Biochemist: The target is a MoaD/ThiS family protein from Thermoprotei, with this sequence: MKVKIRLYALLKDLYGLSEEVLEFNEDRVSVEKILQKISEKNDKIRDFMRSRGESIIILLNGVYAPPDTLVRDGDTLDLLPPASGGS

The starting nanobody, numbered sequentially along its chain, is: QVQLQESGGGLVQAGGSLRLSCAASGTIDNIKTIGWYRQAPGKERELVAGITFLGRTNYADSVKSRFTISRDNAKNTVYLQMNSLKPEDTAVYYCAAEYFDDPDYQYWGQGTQVTVSS

Modelled complex:
């Protein structure tokens, strides 16, 4: 399967690209697996996912999706950093 | 492959507390879940608590509100805080890891004994 990921704001800055098409051998993979895959490729994303990953806003084809949601071929995944007032 | 080392077990009186540690080393980036399991003599091994790659947690009903799983990413260590311990919590506690790519395989530590006396 192929999935387009789009990264916004801080996540775009950490990743270095605003979008990428990822390919998996499986017909369906979870959102969480996709996040793990990009974490393998980029140390800054890995550190963010391990510390603040549960706060990431995940949209699958424009709709909020829990991390265990299965993604199919041709889907688009939007990844936004958490809205935080500072700390 | 991941290596898991448990510590923090021991003998404690009912109502007491213990904190178990599971130190992870080796190949840890592809871990889907790290969990605590327990096995009392003559019983099947059961899930106690788990924590996912993104930090989501789950608990067995028998330990909810008493046990807390957490992790320290800087130390690659997962903790199980066990409060209000009961004699029924007496078991060998195992740390186990499950990889995204190998869902049918779990990697286990050697276990640590927890004994709760009345």
């Amino acid at each position: 399967m192929k999935v387009k990921i789009r990264l916004y704001a801080l996540l775009k800055d950490l990743y270095g690209l605003s979008e990428e098409v990822l390919e998996f051998n499986e017909d369906r993979v979870s959102v969480e697996k996709i996040l793990q895959k990009i974490s393998e490729k980029n140390d800054k994303i890995r550190d963010f996912m391990r510390s603040r990953g549960e706060s990431i806003i995940i949209l699958l084809n424009g709709v909020y999706a829990p991390p265990d949601t299965l993604v199919r071929d041709g889907d688009t995944l939007d990844l936004l950093p958490p809205a935080s007032g500072g700390s | 492959q991941v290596q898991l080392q448990e510590s923090g077990g021991g003998l404690v009186q009912a109502g007491g507390s213990l904190r178990l540690s599971c130190a992870a080393s080796g190949t840890i980036d592809n871990i889907k879940t790290i969990g605590w399991y327990r096995q009392a003599p003559g019983k099947e091994r059961e899930l106690v608590a788990g924590i996912t790659f993104l930090g989501r947690t789950n608990y067995a009903d028998s330990v909810k509100s008493r046990f807390t799983i957490s992790r320290d990413n800087a130390k690659n260590t997962v903790y199980l805080q066990m409060n209000s311990l009961k004699p029924e919590d007496t078991a060998v506690y195992y740390c186990a890891a499950e990889y995204f790519d190998d869902p049918d395989y779990q990697y286990w530590g050697q276990g640590t004994q927890v004994t709760v006396s009345s």

Structural biologist: All structures and binding effects here are computed predictions rather than measurements.

Biochemist: What happens with D29T in the nanobody's CDR1 loop and F100Y in CDR3?

Structural biologist: That variant is a poorer predicted binder than the start, which remains our reference. The changes remove a charge and add a hydroxyl, but neither design has a reliable placement on the target, so contacts cannot explain the difference.

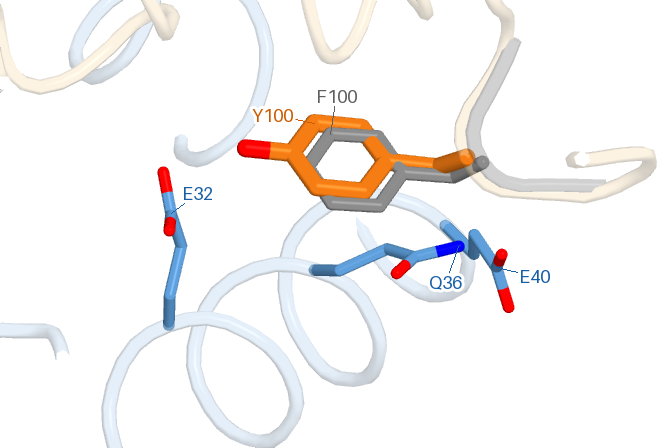
F100Y near target E32, Q36 and E40, with the old binder laid onto the new pose, the old side chain gray, the new one orange and target residues blue. Here and below, any dashes link polar atoms that lie close in one sampled model; the text counts only contacts that most of the models share.

Biochemist: And T52V with F53N, in CDR2?

Structural biologist: Also a poorer predicted binder. The pair gives up a hydroxyl and an aromatic ring, and the pose stays uncertain.

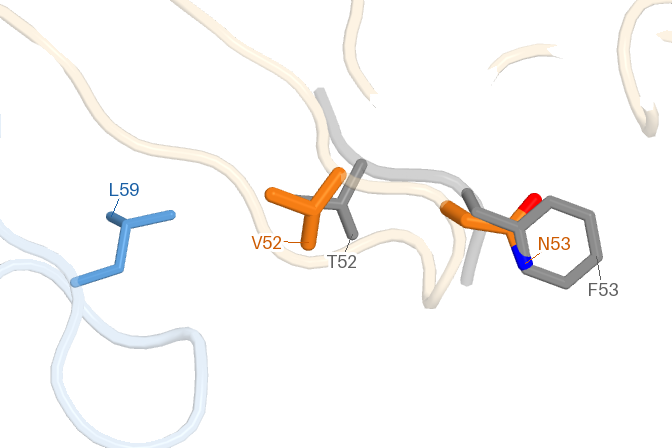
F53N and T52V with target L59, the old binder laid onto the new pose.

Biochemist: What about L54P, in the same loop?

Structural biologist: It makes a poorer predicted binder. Proline restricts the backbone and removes its NH, but without a dependable pose I cannot say whether that matters.

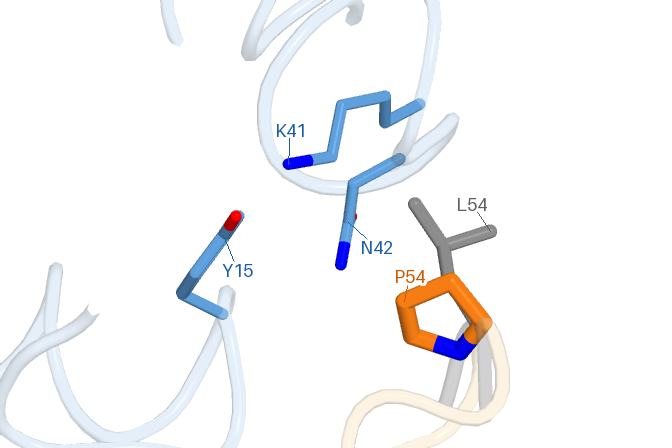
L54P with target Y15, K41 and N42, the old binder laid onto the new pose.

Biochemist: And L54Y?

Structural biologist: This too is a poorer predicted binder than the start. The larger, aromatic side chain leaves the docking unresolved.

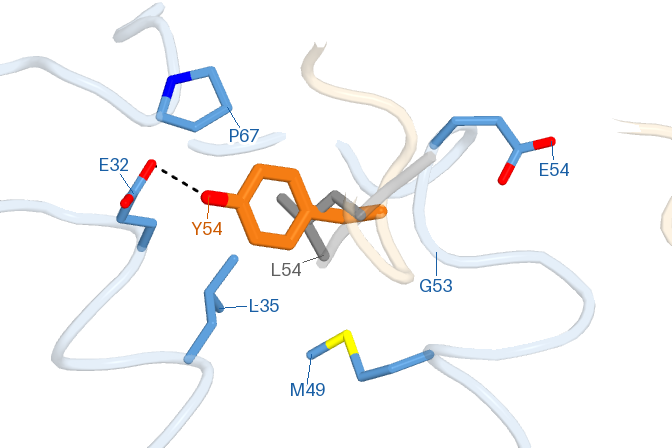
L54Y with target E32, L35, M49, G53, E54 and P67.

Biochemist: How does L54I fare?

Structural biologist: It is a better predicted binder and becomes the reference. A credible pose now appears, with I54 against target E32, G53, E54 and P67. Its backbone hydrogen-bonds to target E32 and to the backbone of target E54. A medium-sized aliphatic group seems to suit this spot, though the contacts don't reveal why isoleucine outdoes leucine here.

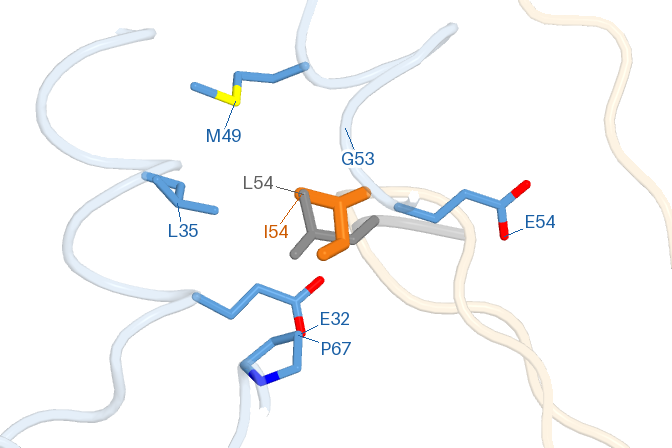
L54I with target E32, L35, M49, G53, E54 and P67.

Biochemist: What does F53S do next door?

Structural biologist: The result is a far poorer predicted binder. In the reference, F53 lies against target E32, Q36, S39 and R50, and its backbone hydrogen-bonds to E32. With serine the pose becomes unreliable, probably because so small a residue cannot cover that helical surface.

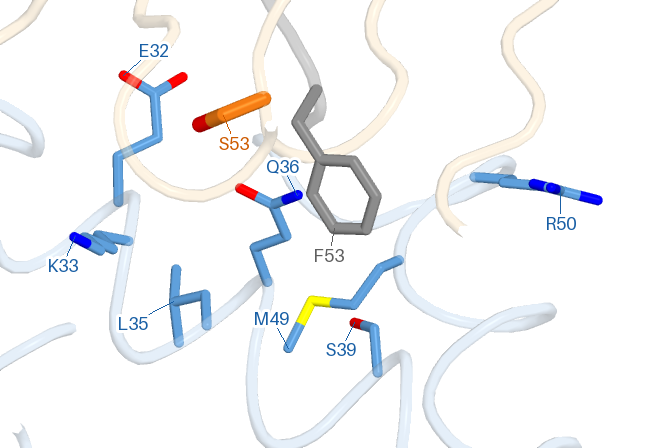
F53S with target E32, K33, L35, Q36, S39, M49 and R50.

Biochemist: Suppose we combine N30H and F100W.

Structural biologist: That gives a far poorer predicted binder, with no trustworthy pose. Binder N30 had hydrogen-bonded to target Q36, while F100 rested on target E32, K33 and Q36. Both replacements are bulkier and might crowd this patch, but I cannot separate their effects.

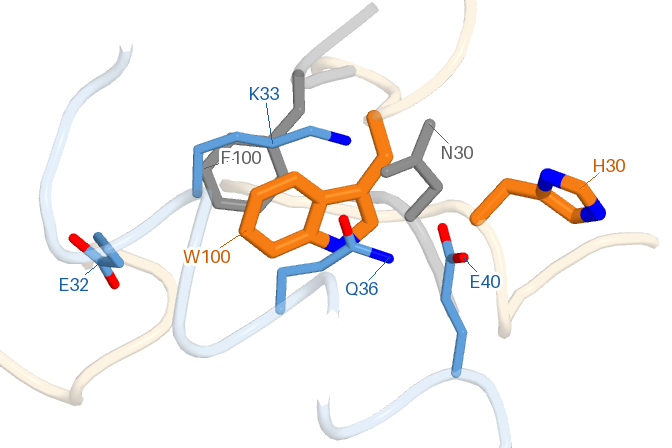
F100W and N30H with target E32, K33, Q36 and E40, the variant laid onto the earlier design's pose.

Biochemist: What about D29E with G55R?

Structural biologist: The variant is a far poorer predicted binder. Binder D29 only grazed target Q36 and R46, and G55 only brushed target E54, yet the docking is now uncertain. Arginine might be too bulky or be repelled by target R50, although neither change is isolated.

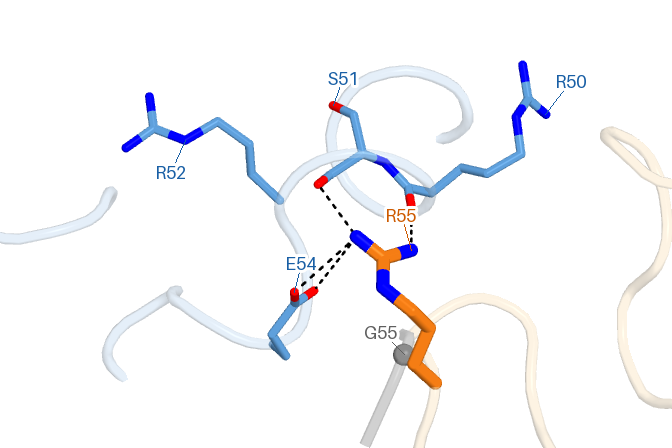
G55R with target R50, S51, R52 and E54.

Biochemist: And F53H?

Structural biologist: A far poorer predicted binder, again without a settled pose. Histidine keeps a ring, but a smaller, more polar one. Together with serine, it suggests that the surface around target Q36, S39 and R50 favors a broad hydrophobic face.

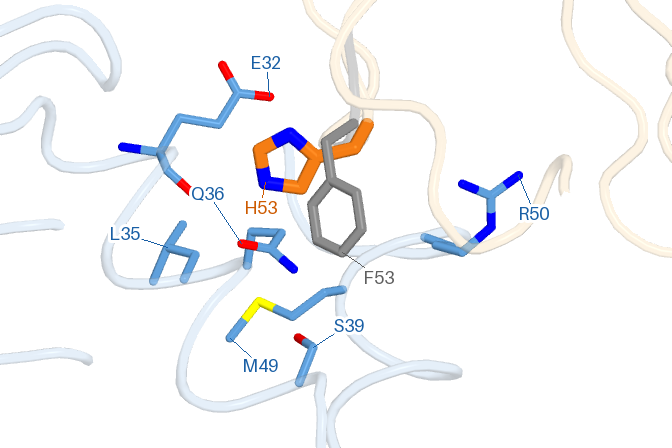
F53H with target E32, L35, Q36, S39, M49 and R50, the variant laid onto the earlier design's pose.

Biochemist: How about G55N?

Structural biologist: This one is a better predicted binder, so it joins I54 in the reference. Asparagine sits against target E54, which glycine hardly reached. Its neighbors adjust: I54 gains target M49 and stops leaning on E54, while F53 no longer rests against target E32. A compact polar side chain plausibly fills unused space beside the glutamate.

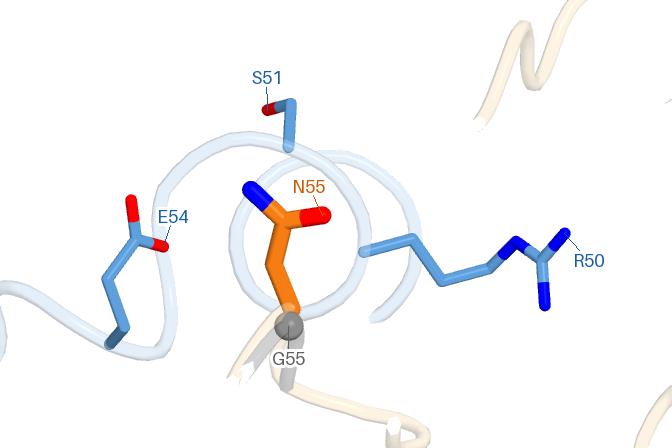
G55N with target R50, S51 and E54.

Biochemist: What comes of N30D?

Structural biologist: It is a far poorer predicted binder. Binder residue 30 trades its hydrogen bond with target Q36 for a salt bridge with target R46. The contacts don't explain so large a drop, but they show that a new charge pair need not improve a design.

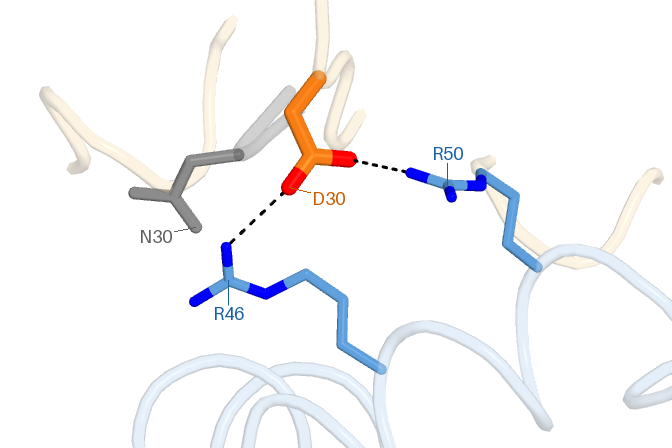
N30D with target R46 and R50, the old binder laid onto the new pose.

Biochemist: And D29E together with I54L?

Structural biologist: They yield a better predicted binder, and both carry forward. Where D29 made only glancing contact, E29 lies along target E40 and R46, and its backbone hydrogen-bonds to target Q36. L54 keeps isoleucine's contacts with target E32, L35, M49, G53 and P67 and the backbone pairing with E54, but loses the hydrogen bond to E32.

Binder I28 now meets target R46 and R50, bonding to R50 through its backbone. Meanwhile, binder T52 and N73 lose their hydrogen bonds to target E32 and R50, respectively. Closer seating of CDR1 may explain the gain, but neither change can take the credit alone. Leucine was also in the start, so its fit apparently depends on the surrounding residues.

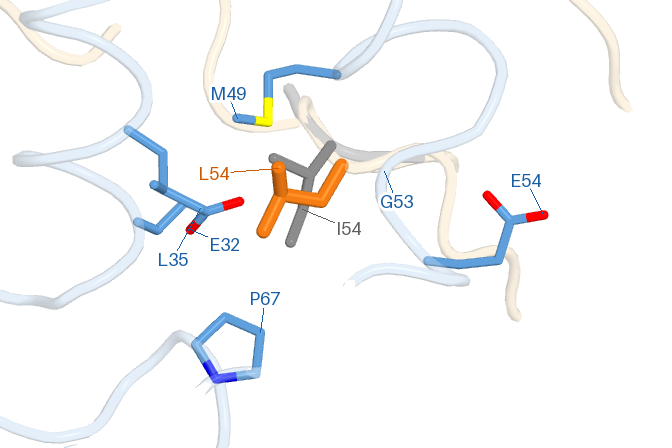
I54L with target E32, L35, M49, G53, E54 and P67.

Biochemist: What about E29V, N30S and Y105T?

Structural biologist: The trio makes a better predicted binder and becomes the reference. V29 keeps the backbone bond to target Q36 and the contacts with E40 and R46, and adds target S39. Removing a negative charge beside E40 could help. Binder positions 30 and 105 have no persistent target contact before or after, while D101 in CDR3 gains a salt bridge with target K33. Each change's share is unknown.

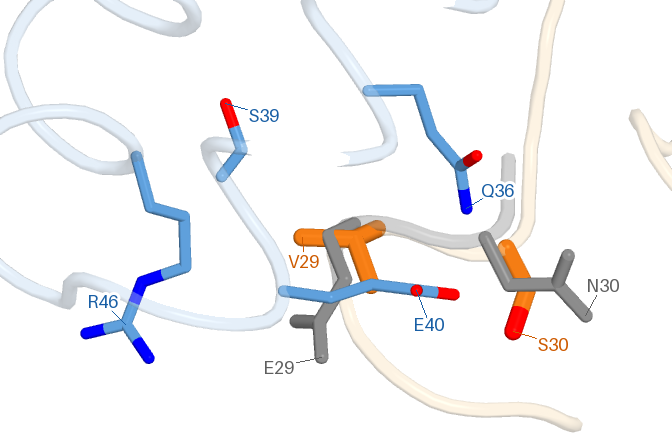
E29V and N30S with target Q36, S39, E40 and R46.

Biochemist: How do F53N, N55Y and F100N fare together?

Structural biologist: That combination is a far poorer predicted binder and has no reliable pose. It removes the F53 ring from target Q36, S39, M49 and R50, and the F100 ring from target E32, K33 and Q36. It also replaces N55, which by now nestles against target R50, S51 and E54, hydrogen-bonding to the S51 backbone and to E54. Any of these losses could matter.

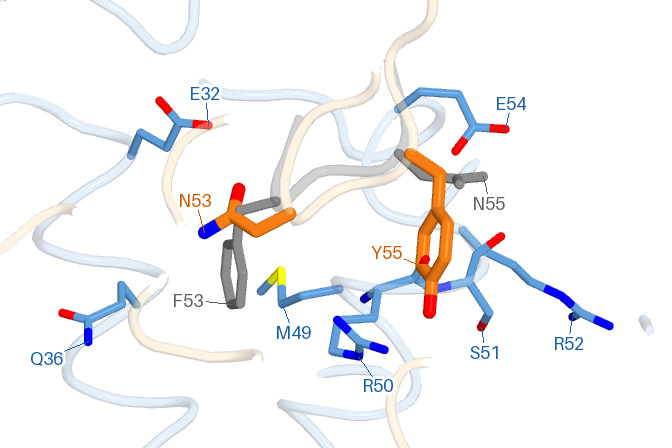
N55Y and F53N with target E32, Q36, M49, R50, S51, R52 and E54, the variant laid onto the earlier design's pose.

Biochemist: And L54V by itself?

Structural biologist: A far poorer predicted binder, whose placement is uncertain. Valine is a carbon smaller than leucine or isoleucine, so it may fall short of the hydrophobic patch formed by target L35, M49 and P67.

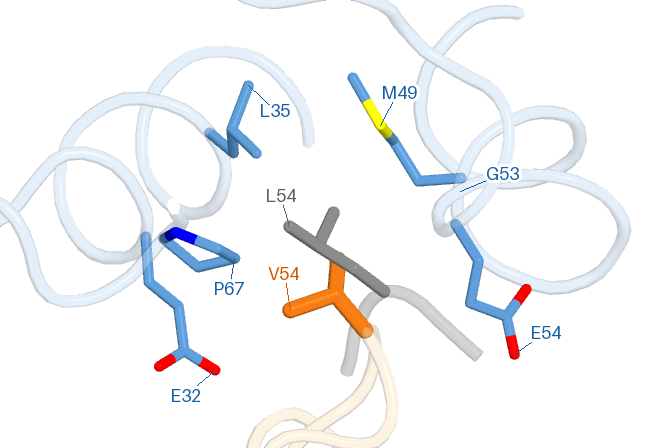
L54V with target E32, L35, M49, G53, E54 and P67.

Biochemist: What happens with N55V, R56K and F100I?

Structural biologist: We get a far poorer predicted binder with unresolved docking. Valine lacks the N55 amide for bonding to target S51 and E54. Lysine keeps the charge but not the flat guanidinium of R56, which lay against target E54 and P67, and isoleucine removes the F100 ring. The individual costs cannot be told apart.

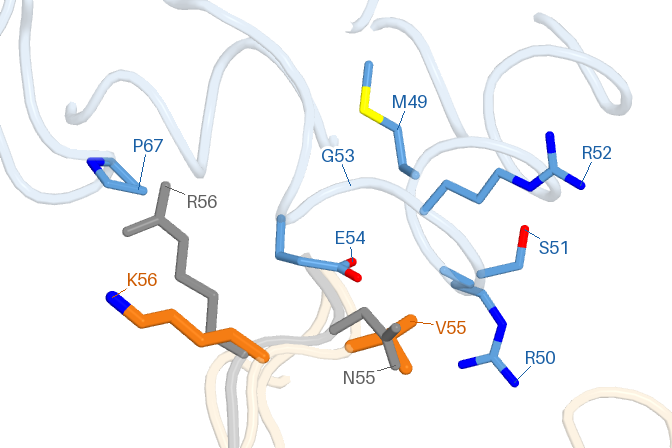
N55V and R56K with target M49, R50, S51, R52, G53, E54 and P67, the variant laid onto the earlier design's pose.

Biochemist: What does V29R do?

Structural biologist: It produces a far poorer predicted binder, lacking a dependable pose. Valine tucked against target S39, E40 and R46. Arginine could in principle pair with E40, but its bulk and its positive charge near R46 may outweigh that.

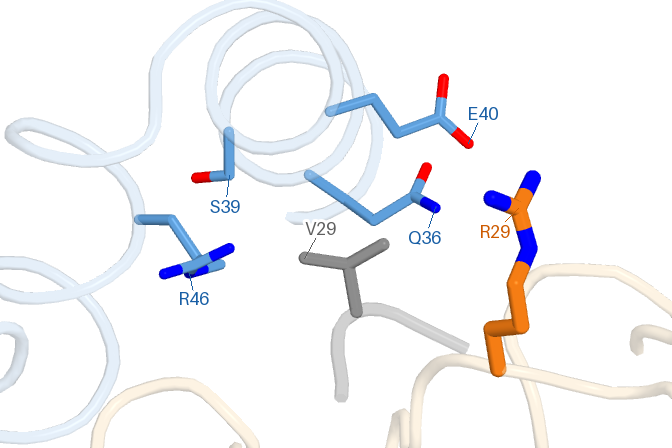
V29R with target Q36, S39, E40 and R46.

Biochemist: And V29D, N55G and E98R?

Structural biologist: This variant is a far poorer predicted binder, although it retains a pose. D29 touches target R46 but loses S39, E40 and the backbone bond to Q36. G55 merely skims target E54, without asparagine's hydrogen bonds, and binder position 98 makes no lasting contact either way.

Binder F53 shifts from target S39 and R50 toward E32 and L35, and L54 leaves target E32. A new salt bridge between binder K32 and target E32 evidently does not compensate. The contacts lost at 29 and 55 are plausible causes, though neither is isolated.

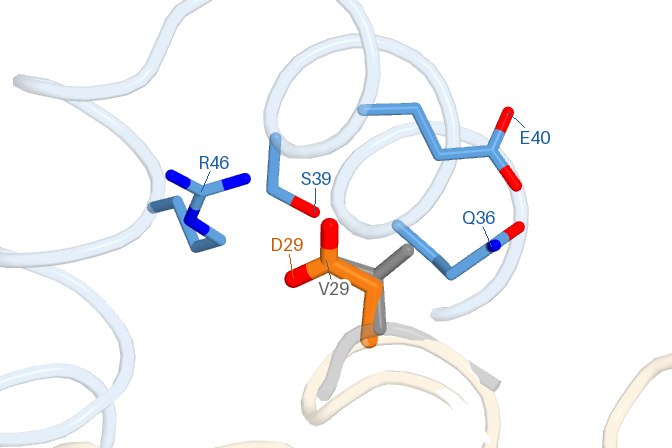
V29D with target Q36, S39, E40 and R46.

Biochemist: Which design is best overall?

Structural biologist: The reference carrying D29V, N30S, G55N and Y105T relative to the start, with leucine restored at 54. It is a far better predicted binder than the start, and its modelled interface is confident.

Its sequence is: QVQLQESGGGLVQAGGSLRLSCAASGTIVSIKTIGWYRQAPGKERELVAGITFLNRTNYADSVKSRFTISRDNAKNTVYLQMNSLKPEDTAVYYCAAEYFDDPDTQYWGQGTQVTVSS

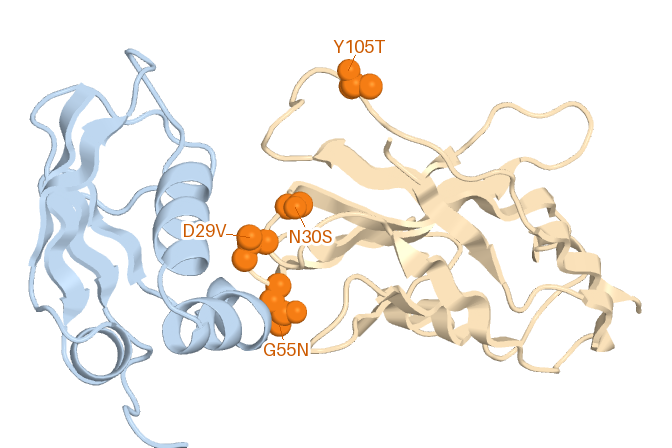
The whole final complex, with the target pale blue, the binder pale orange and side chains that differ from the start as orange spheres.

Biochemist: So what does this target want from a binder?

Structural biologist: The predictions favor a CDR2 fitted closely to the target's helical surface. That means a broad hydrophobic ring at 53, leucine or isoleucine at 54 reaching toward target L35, M49 and P67, and a compact amide at 55 bonding to target S51 and E54. Binder R56 adds contact with target E54 and P67.

In CDR1, the favored arrangement has I28 against target R46 and R50, and a small, uncharged V29 whose backbone bonds to target Q36. Framework R71, D72 and K75 hydrogen-bond with target R50, despite the like charge on R71. In CDR3, F100 covers target E32, K33 and Q36, and D101 pairs with K33. F100 was only ever changed alongside other residues, so its importance is less certain.

The predictions argue against small or polar residues at 53, valine, proline or tyrosine at 54, arginine at 29 and aspartate at 30. They favor snug packing and well-placed hydrogen bonds over simply adding charge.